# Tuning a minibinder against Kdo kinase

The target is 3-deoxy-D-manno-octulosonic acid (Kdo) kinase from Halomonadaceae, possibly just one domain of it. The binding site consists mostly of loops, bordered by short stretches of helix and strand.

Target sequence: MRILESQSANAHILYDATALCGPVTPELFTRAYWQDREAIVGEAPGRGASVFFDPGDHASETTEDGWVLRPYRRGGMVARVSQQRYVWCGSARTRAAREFRLTVALREKGLSVPQPIGACVWHTGLFYEGALITVRIPGAQTLADCIESSEDLPYTSLRAVGALIRKAHELGLDHVDLNARNLLLDRDGKPWIIDLDRCRIRNGHHWQARNMERLERSLTRFAPSRATGLMHEIRQGYLKPTP

Starting binder, 63 residues in three helices: SELERGIRIVLAIMEEYGADEDDYDDATQEFFDARKASGLSTDPADVDYDDFFAFLRRYFASR

Here is the predicted structure of the unmutated complex.
Amino acid sequence: MRILESQSANAHILYDATALCGPVTPELFTRAYWQDREAIVGEAPGRGASVFFDPGDHASETTEDGWVLRPYRRGGMVARVSQQRYVWCGSARTRAAREFRLTVALREKGLSVPQPIGACVWHTGLFYEGALITVRIPGAQTLADCIESSEDLPYTSLRAVGALIRKAHELGLDHVDLNARNLLLDRDGKPWIIDLDRCRIRNGHHWQARNMERLERSLTRFAPSRATGLMHEIRQGYLKPTP
Amino acid sequence: SELERGIRIVLAIMEEYGADEDDYDDATQEFFDARKASGLSTDPADVDYDDFFAFLRRYFASR
């Protein structure tokens, strides 16, 4: 990967120059750009609905299922006062950079997170917008969808999810919103972690149990009669990962 | 500039209510959600900043 940074008065872009071709502008990080080019092939439901699209000539390599655009929620811009000057540096500006860089770092350490293509944040007056672009995982479904669509989800897949979370914790990843919708299984049963927004690398161990408890609450709300069994298998993979 | 004044006002409101940047992001999202529910434009360029500042004060006061 070769990470480049582009900053203007109203926009901040980080991207992998080996993956994203041509001029890189904030337009690429909007639904409208890809819709106007008839490149949208699907959408994922949820807050800020993810968009699946064919990047065409913008991609240095063709991928099986194209790319994913994940919009950030619209927010307010803040600035720090530094030496009696205001500098645009609020959480919105650094949010995309932190998530992008966190994803790059975790992927370099061998964690199963989607390949990051780029992130952009821009503002209009006091408000900001932005998005993250990643490579779409071929044939992947959320763990939530897998549970809903099959009563026979293999124990090996659930244990693989547990092992993935153990590896994430060993790397210090505090996933503040760990739940069944932020875990994917691809067509081969390989698990993936998504949505690293507001996640961070932490020392210590006390937060690890809270991540697991949040996942358990998610399973209980989603599939109350099956949650105990599902969580048991995930904990087996977490505590006794297969070599 | 007008942007600088707006930022200064937002920071003053946040200080008054002890709100951090995450609180501000949440309040801003709720502001746009409320506009959408009311049939108002969600284009940032259409926002009257005085309406936004009043919303921030109400939001932070109610938490």

Nothing here is measured in a lab: every structure and every effect on binding comes from computation. Each design mutates the template, meaning the best binder so far, and is compared with it.

## Tyr24Leu/Gln29Glu

On this prediction, Tyr24Leu/Gln29Glu would make binding stronger. Both positions lie in binder helix 2. Tyr24 covers target Gly76, Met77 and Val78; in the variant the pose shifts and Leu24 rests on target Val87. Gln29 only leans on target Arg73, whereas Glu29 hydrogen-bonds to target Tyr86 and forms a salt bridge with Arg95. A carboxylate plausibly suits this basic surface, though neither mutation is tested alone. The variant becomes the template.

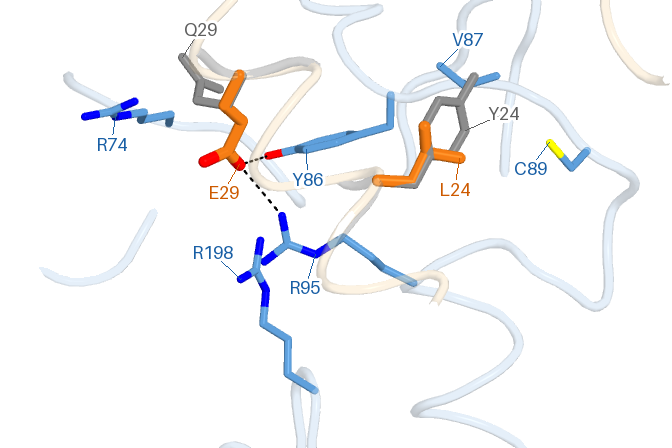
Tyr24Leu/Gln29Glu near target Tyr86, Val87 and Arg95, with the old binder laid onto the new pose, old side chains gray, new ones orange and target residues blue. The close-ups each come from a single predicted structure, whose polar contacts are dashed; the text counts only contacts that most of the models share.

## Glu29Thr/Phe32Trp

Set Glu29Thr/Phe32Trp against the template, and the advantage in predicted binding goes to the template. Thr29, short and neutral, gives up target Tyr86 and Arg95 for a contact with Arg73. One turn along helix 2, the larger Trp32 keeps target Phe127 but trades Arg85 for Arg74, and the pose moves. Either the lost charge or the added bulk could be responsible.

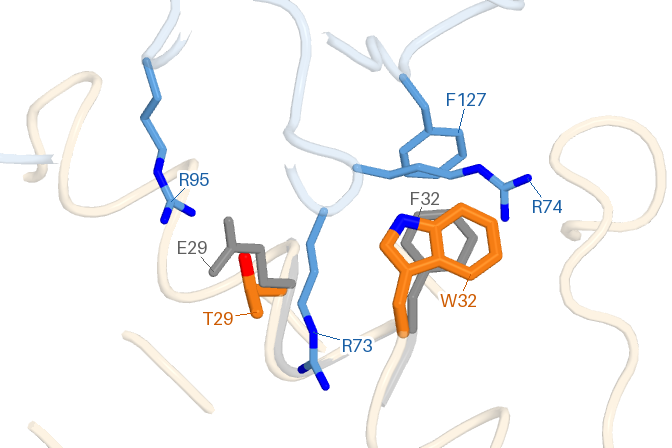
Glu29Thr/Phe32Trp near target Arg73, Arg74, Arg95 and Phe127, with the old binder laid onto the new pose.

## Glu29Met/Thr42Trp

Of the template and the Glu29Met/Thr42Trp variant, the better predicted binder is the template. Met29 has the length of glutamate without its charge, and lies against target Arg74 instead of bonding to Tyr86 and Arg95. In the binder loop after helix 2, Thr42 only grazes target Arg85, and Trp42 only grazes Ser82. The big ring appears to offer little in return for the lost polar contacts.

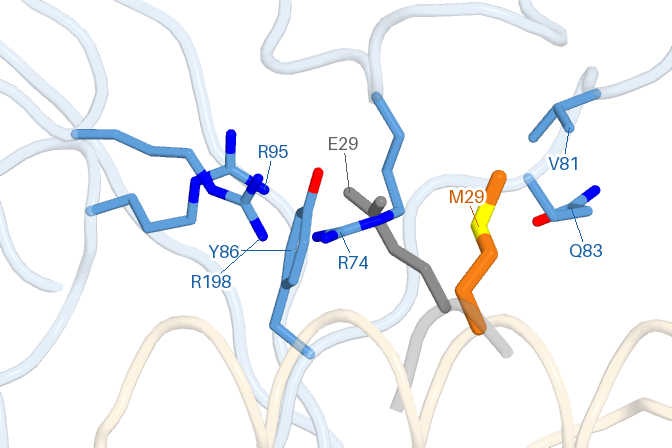
Glu29Met near target Arg74, Tyr86 and Arg95.

## Leu11Val/Asp20Gly

With Leu11Val/Asp20Gly, the modelled association seems to deteriorate. Leu11 in helix 1 reaches target Cys89, which the shorter valine does not. Loop position 20 has no lasting target contact as either residue, but glycine may loosen the start of helix 2, where binder Asp22 stops packing against target Arg198. The template stays.

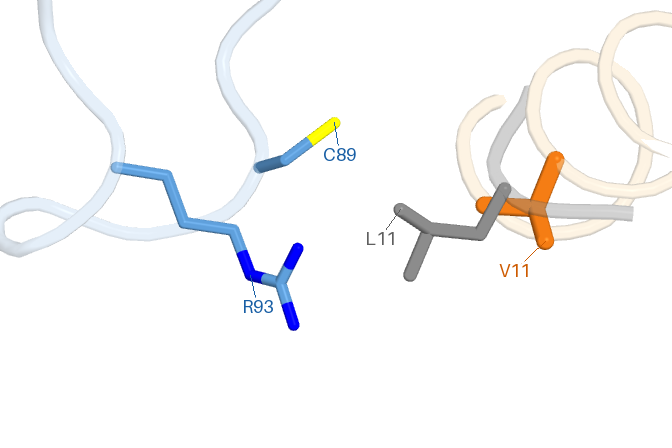
Leu11Val near target Cys89 and Arg93.

## Tyr49Asp/Ser62Ala

The Tyr49Asp/Ser62Ala variant is expected to bind far less tightly than the template. Tyr49 in helix 3 lies on target Leu126 and Phe127 and hydrogen-bonds to the Leu126 backbone, while Ser62 makes no lasting contact. The variant cannot be placed reliably, so its contacts are unknown. Replacing an aromatic ring with a short acid beside a hydrophobic patch is the likelier cause.

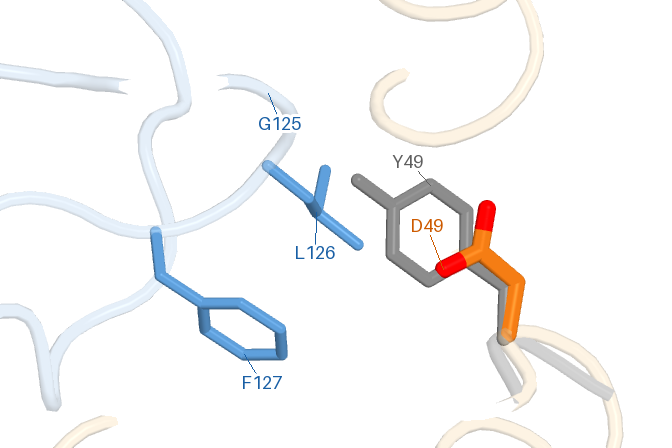
Tyr49Asp near target Gly125, Leu126 and Phe127, with the variant laid onto the template's pose.

## Glu29Arg/Pro44Ile

It would seem that Glu29Arg/Pro44Ile leaves predicted affinity far lower. Arg29 loses the bonds to target Tyr86 and Arg95, lies along Arg74 and brings its positive charge close to Arg198, where repulsion is likely. In the binder loop, Pro44 touches target Gln84 and Phe127; Ile44 keeps Phe127 and meets Arg85 and Thr124, but lacks proline's rigidity. Both mutations may contribute.

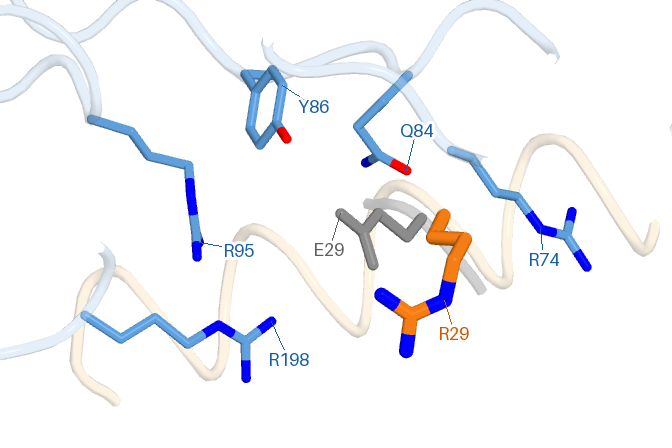
Glu29Arg near target Arg74, Tyr86, Arg95 and Arg198.

## Leu3Gly/Asp22Pro

On this prediction, Leu3Gly/Asp22Pro would weaken binding. Leu3 in helix 1 covers target Gly125 and Leu126, while glycine scarcely reaches Leu126. Asp22, early in helix 2, forms salt bridges with target Arg98 and Arg200; proline cannot, and merely brushes Arg198. New contacts elsewhere, such as binder Ile7 with target Ala79, apparently fail to compensate.

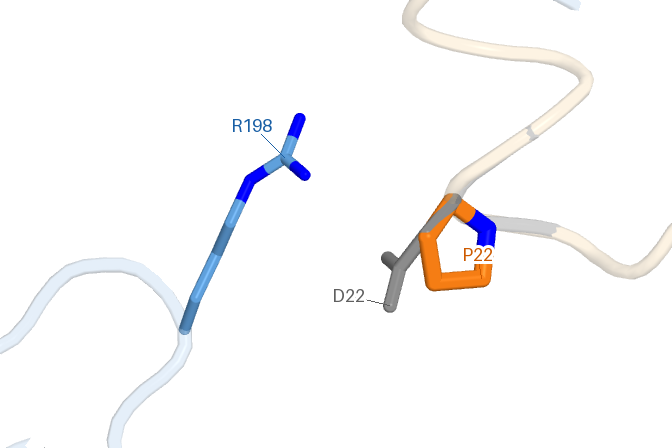
Asp22Pro near target Arg198, with the old binder laid onto the new pose.

## Asp22Trp/Thr28Asp

Between Asp22Trp/Thr28Asp and the template, predicted binding favors the template by a wide margin. No dependable pose emerges, so we can reason only from the old contacts. Tryptophan removes the charge that pairs Asp22 with target Arg98 and Arg200. Aspartate puts a charge where Thr28, in helix 2, nestles against target Tyr86, Val87 and Phe127. An acid that suits the arginines would probably be costly to bury here.

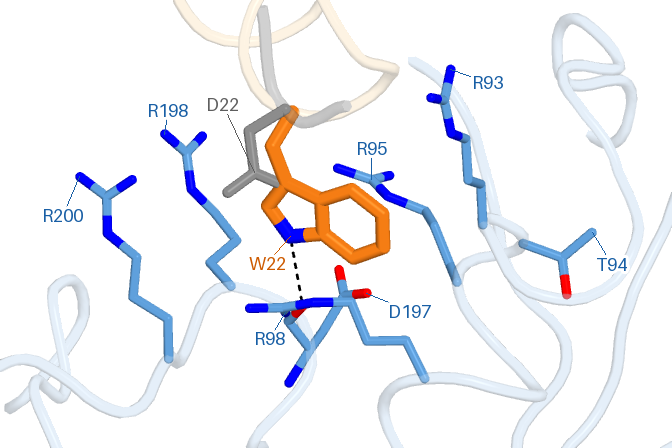
Asp22Trp near target Arg98, Arg198 and Arg200.

## Leu3Ile/Pro44Phe

Of the template and the Leu3Ile/Pro44Phe variant, the template is again the better computed binder. Ile3 keeps target Gly125 but loses Leu126. Phe44 leaves target Gln84 and spreads over Thr124, Phe127, Tyr128 and Glu129, while binder Glu29 loses its salt bridge to target Arg95. A broader contact at one position need not improve the whole fit.

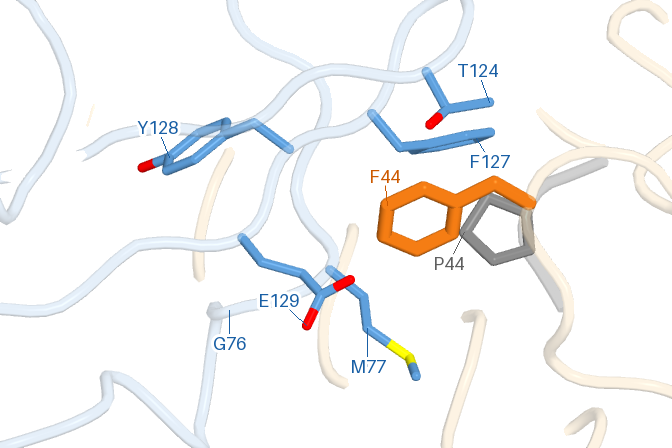
Pro44Phe near target Thr124, Phe127, Tyr128 and Glu129, with the old binder laid onto the new pose.

## Phe32Leu/Pro44Leu

With Phe32Leu/Pro44Leu, the predicted association deteriorates sharply. Leu32 still touches target Arg85 but no longer reaches Phe127, so an aromatic pairing disappears. Leu44 meets target Gln84 and Phe127 just as proline does. Every replacement of Pro44 so far fares badly, which suggests that its ring shapes the loop, although each comes with another mutation.

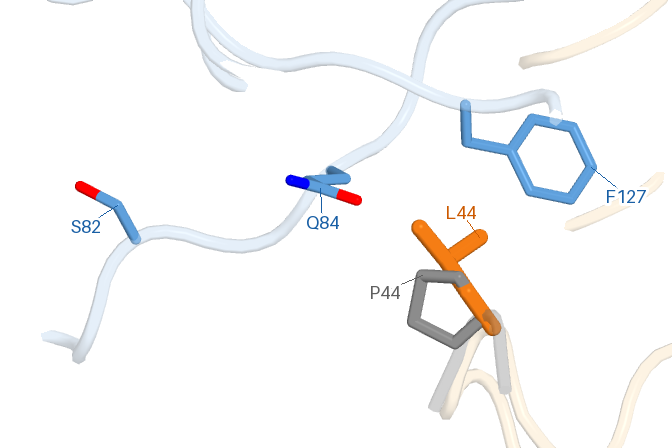
Pro44Leu near target Ser82, Gln84 and Phe127.

## Ile7Val/Phe53Met

The Ile7Val/Phe53Met variant should, by prediction, bind about as well as the template. Val7 in helix 1 preserves isoleucine's contacts with target Trp88 and Cys89. Met53 in helix 3 only skims target Leu126, where Phe53 packs. Binder Val10 gains target Cys89, and Glu29 loses its salt bridge to target Arg95, so that bridge alone may not be decisive. The template is kept.

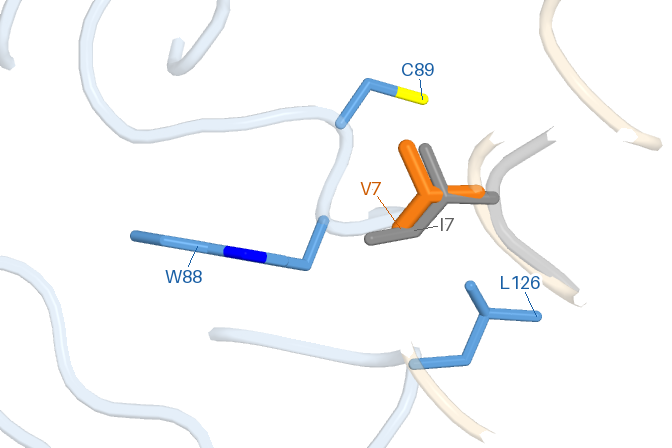
Ile7Val near target Trp88, Cys89 and Leu126.

## Ile7Arg/Lys36Glu

It would seem that Ile7Arg/Lys36Glu leaves predicted affinity higher. Arg7 keeps target Cys89 but lets go of Trp88. In helix 2, Lys36 has no regular partner, whereas Glu36 hydrogen-bonds to target Ser82. Binder Glu29 also gains a salt bridge with target Arg74. Turning a base into an acid near these arginines may help, though the two mutations cannot be separated. Both enter the template.

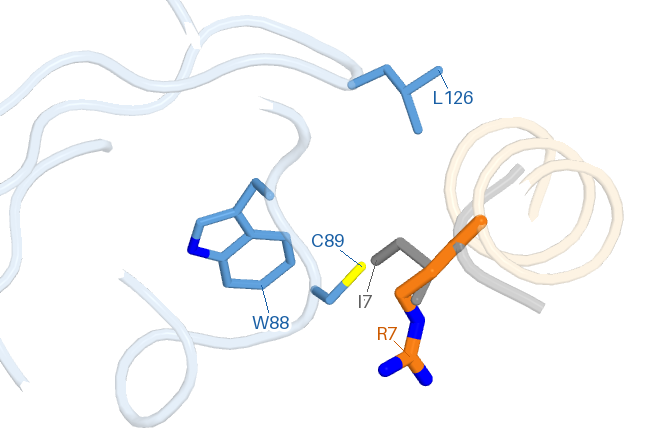
Ile7Arg near target Trp88, Cys89 and Leu126.

## Arg7His/Glu29Asp

On this prediction, Arg7His/Glu29Asp would make binding weaker. His7 exchanges target Cys89 for Trp88, packing against it and hydrogen-bonding to its backbone. Asp29 retains the salt bridge to target Arg74 but loses Gln84, Tyr86 and Arg95. Aspartate is one methylene shorter than glutamate, so reach seems to matter as well as charge.

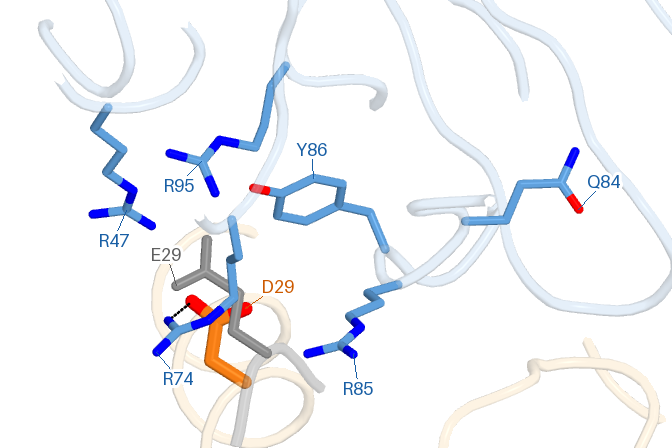
Glu29Asp near target Arg74, Gln84, Tyr86 and Arg95.

## Asp20Glu/Glu30Phe

For predicted binding, Asp20Glu/Glu30Phe against the template is roughly a tie. Asp20 just brushes target Arg200, and Glu20 has no lasting contact. Phe30 in helix 2 gives up glutamate's salt bridge with target Arg74 and finds no new partner. That bridge may be dispensable because binder Glu29 and Asp33 also pair with this arginine in the template, which stays unchanged.

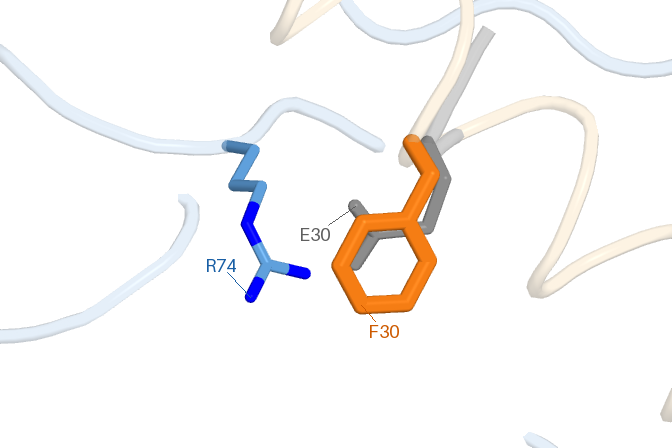
Glu30Phe near target Arg74.

## Arg7Gln/Leu24Phe

Of the template and the Arg7Gln/Leu24Phe variant, the template is by far the better predicted binder. Gln7 moves from target Cys89 to Ala79 and Leu126. Phe24 leaves target Val87 for Gly76, Met77 and Val78, the residues that the original Tyr24 covers. Binder Asp25 also loses target Arg98, and binder Phe32 loses target Arg85. An aromatic ring at position 24 may encourage the earlier, less favorable arrangement.

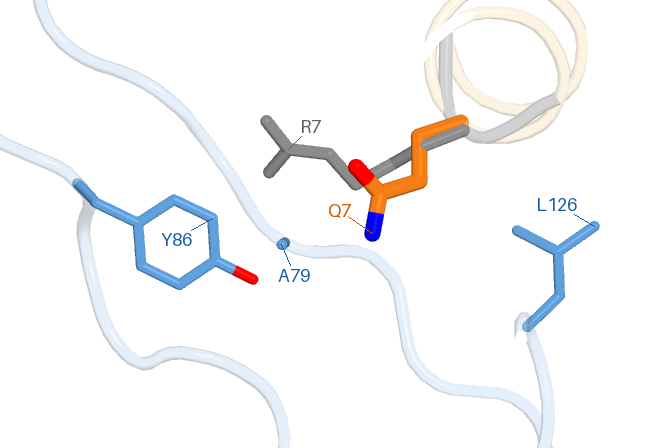
Arg7Gln near target Ala79, Tyr86 and Leu126, with the old binder laid onto the new pose.

## Glu21Phe/Asp33Tyr

With Glu21Phe/Asp33Tyr, the modelled association seems to improve. Glu21 in helix 2 forms salt bridges with target Arg93 and Arg98; Phe21 instead packs against Cys89 and Arg93. Tyr33 rests on target Arg74, replacing aspartate's salt bridge there and its hydrogen bond to Gln84. Aromatic rings can lie favorably along arginine side chains, which may explain the gain, though either mutation could account for it. Both are carried forward.

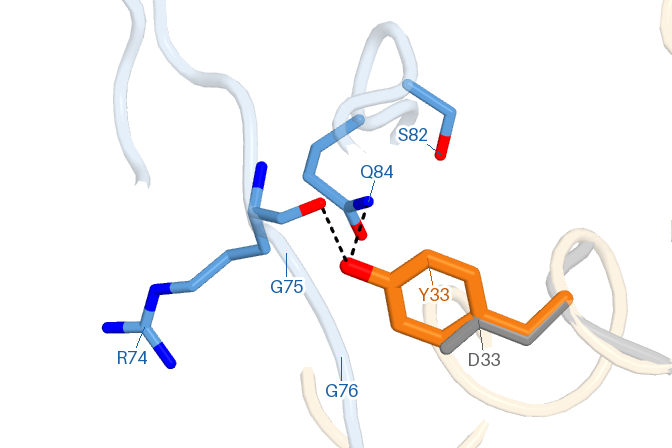
Asp33Tyr near target Arg74, Ser82 and Gln84.

## The resulting binder

The best design overall carries Ile7Arg/Glu21Phe/Tyr24Leu/Gln29Glu/Asp33Tyr/Lys36Glu. Its interface is modelled with confidence, and it is predicted to bind far better than the starting binder.

Final sequence: SELERGRRIVLAIMEEYGADFDDLDDATEEFFYAREASGLSTDPADVDYDDFFAFLRRYFASR

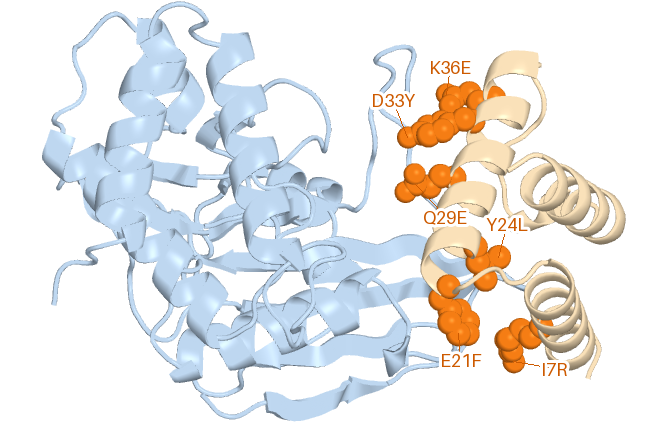
The final complex, with the target pale blue, the binder pale orange and side chains that differ from the start as orange spheres.

## What the target wants

Because every design changes two residues, preferences at single positions remain inferences.

Around target Val87, Leu126 and Phe127, the predictions favor close nonpolar packing. The binder supplies Leu24, Thr28, Phe32, Pro44, Val47, Tyr49 and Phe52, with Tyr49 adding a backbone hydrogen bond and Leu3 meeting target Gly125 nearby. Arg7 lies against target Trp88 and Leu126.

Facing the target's arginines, they favor well-placed acids on helix 2. Binder Asp22 pairs with target Arg98 and Arg200, Asp25 with Arg93 and Arg95, and Asp26 with Arg198. Binder Glu29 has the length to reach both target Tyr86 and Arg95, and Glu36 bonds to target Ser82. Not every arginine needs an acid: binder Phe21 and Tyr33 together are favored beside target Arg93 and Arg74.

The predictions disfavor designs that put a charge at binder position 28 or 49, an aromatic ring at 24, or a neutral, basic or shorter side chain at 29. They also disfavor those that shrink Leu3 or Leu11, or replace Asp22, Phe32 or Pro44.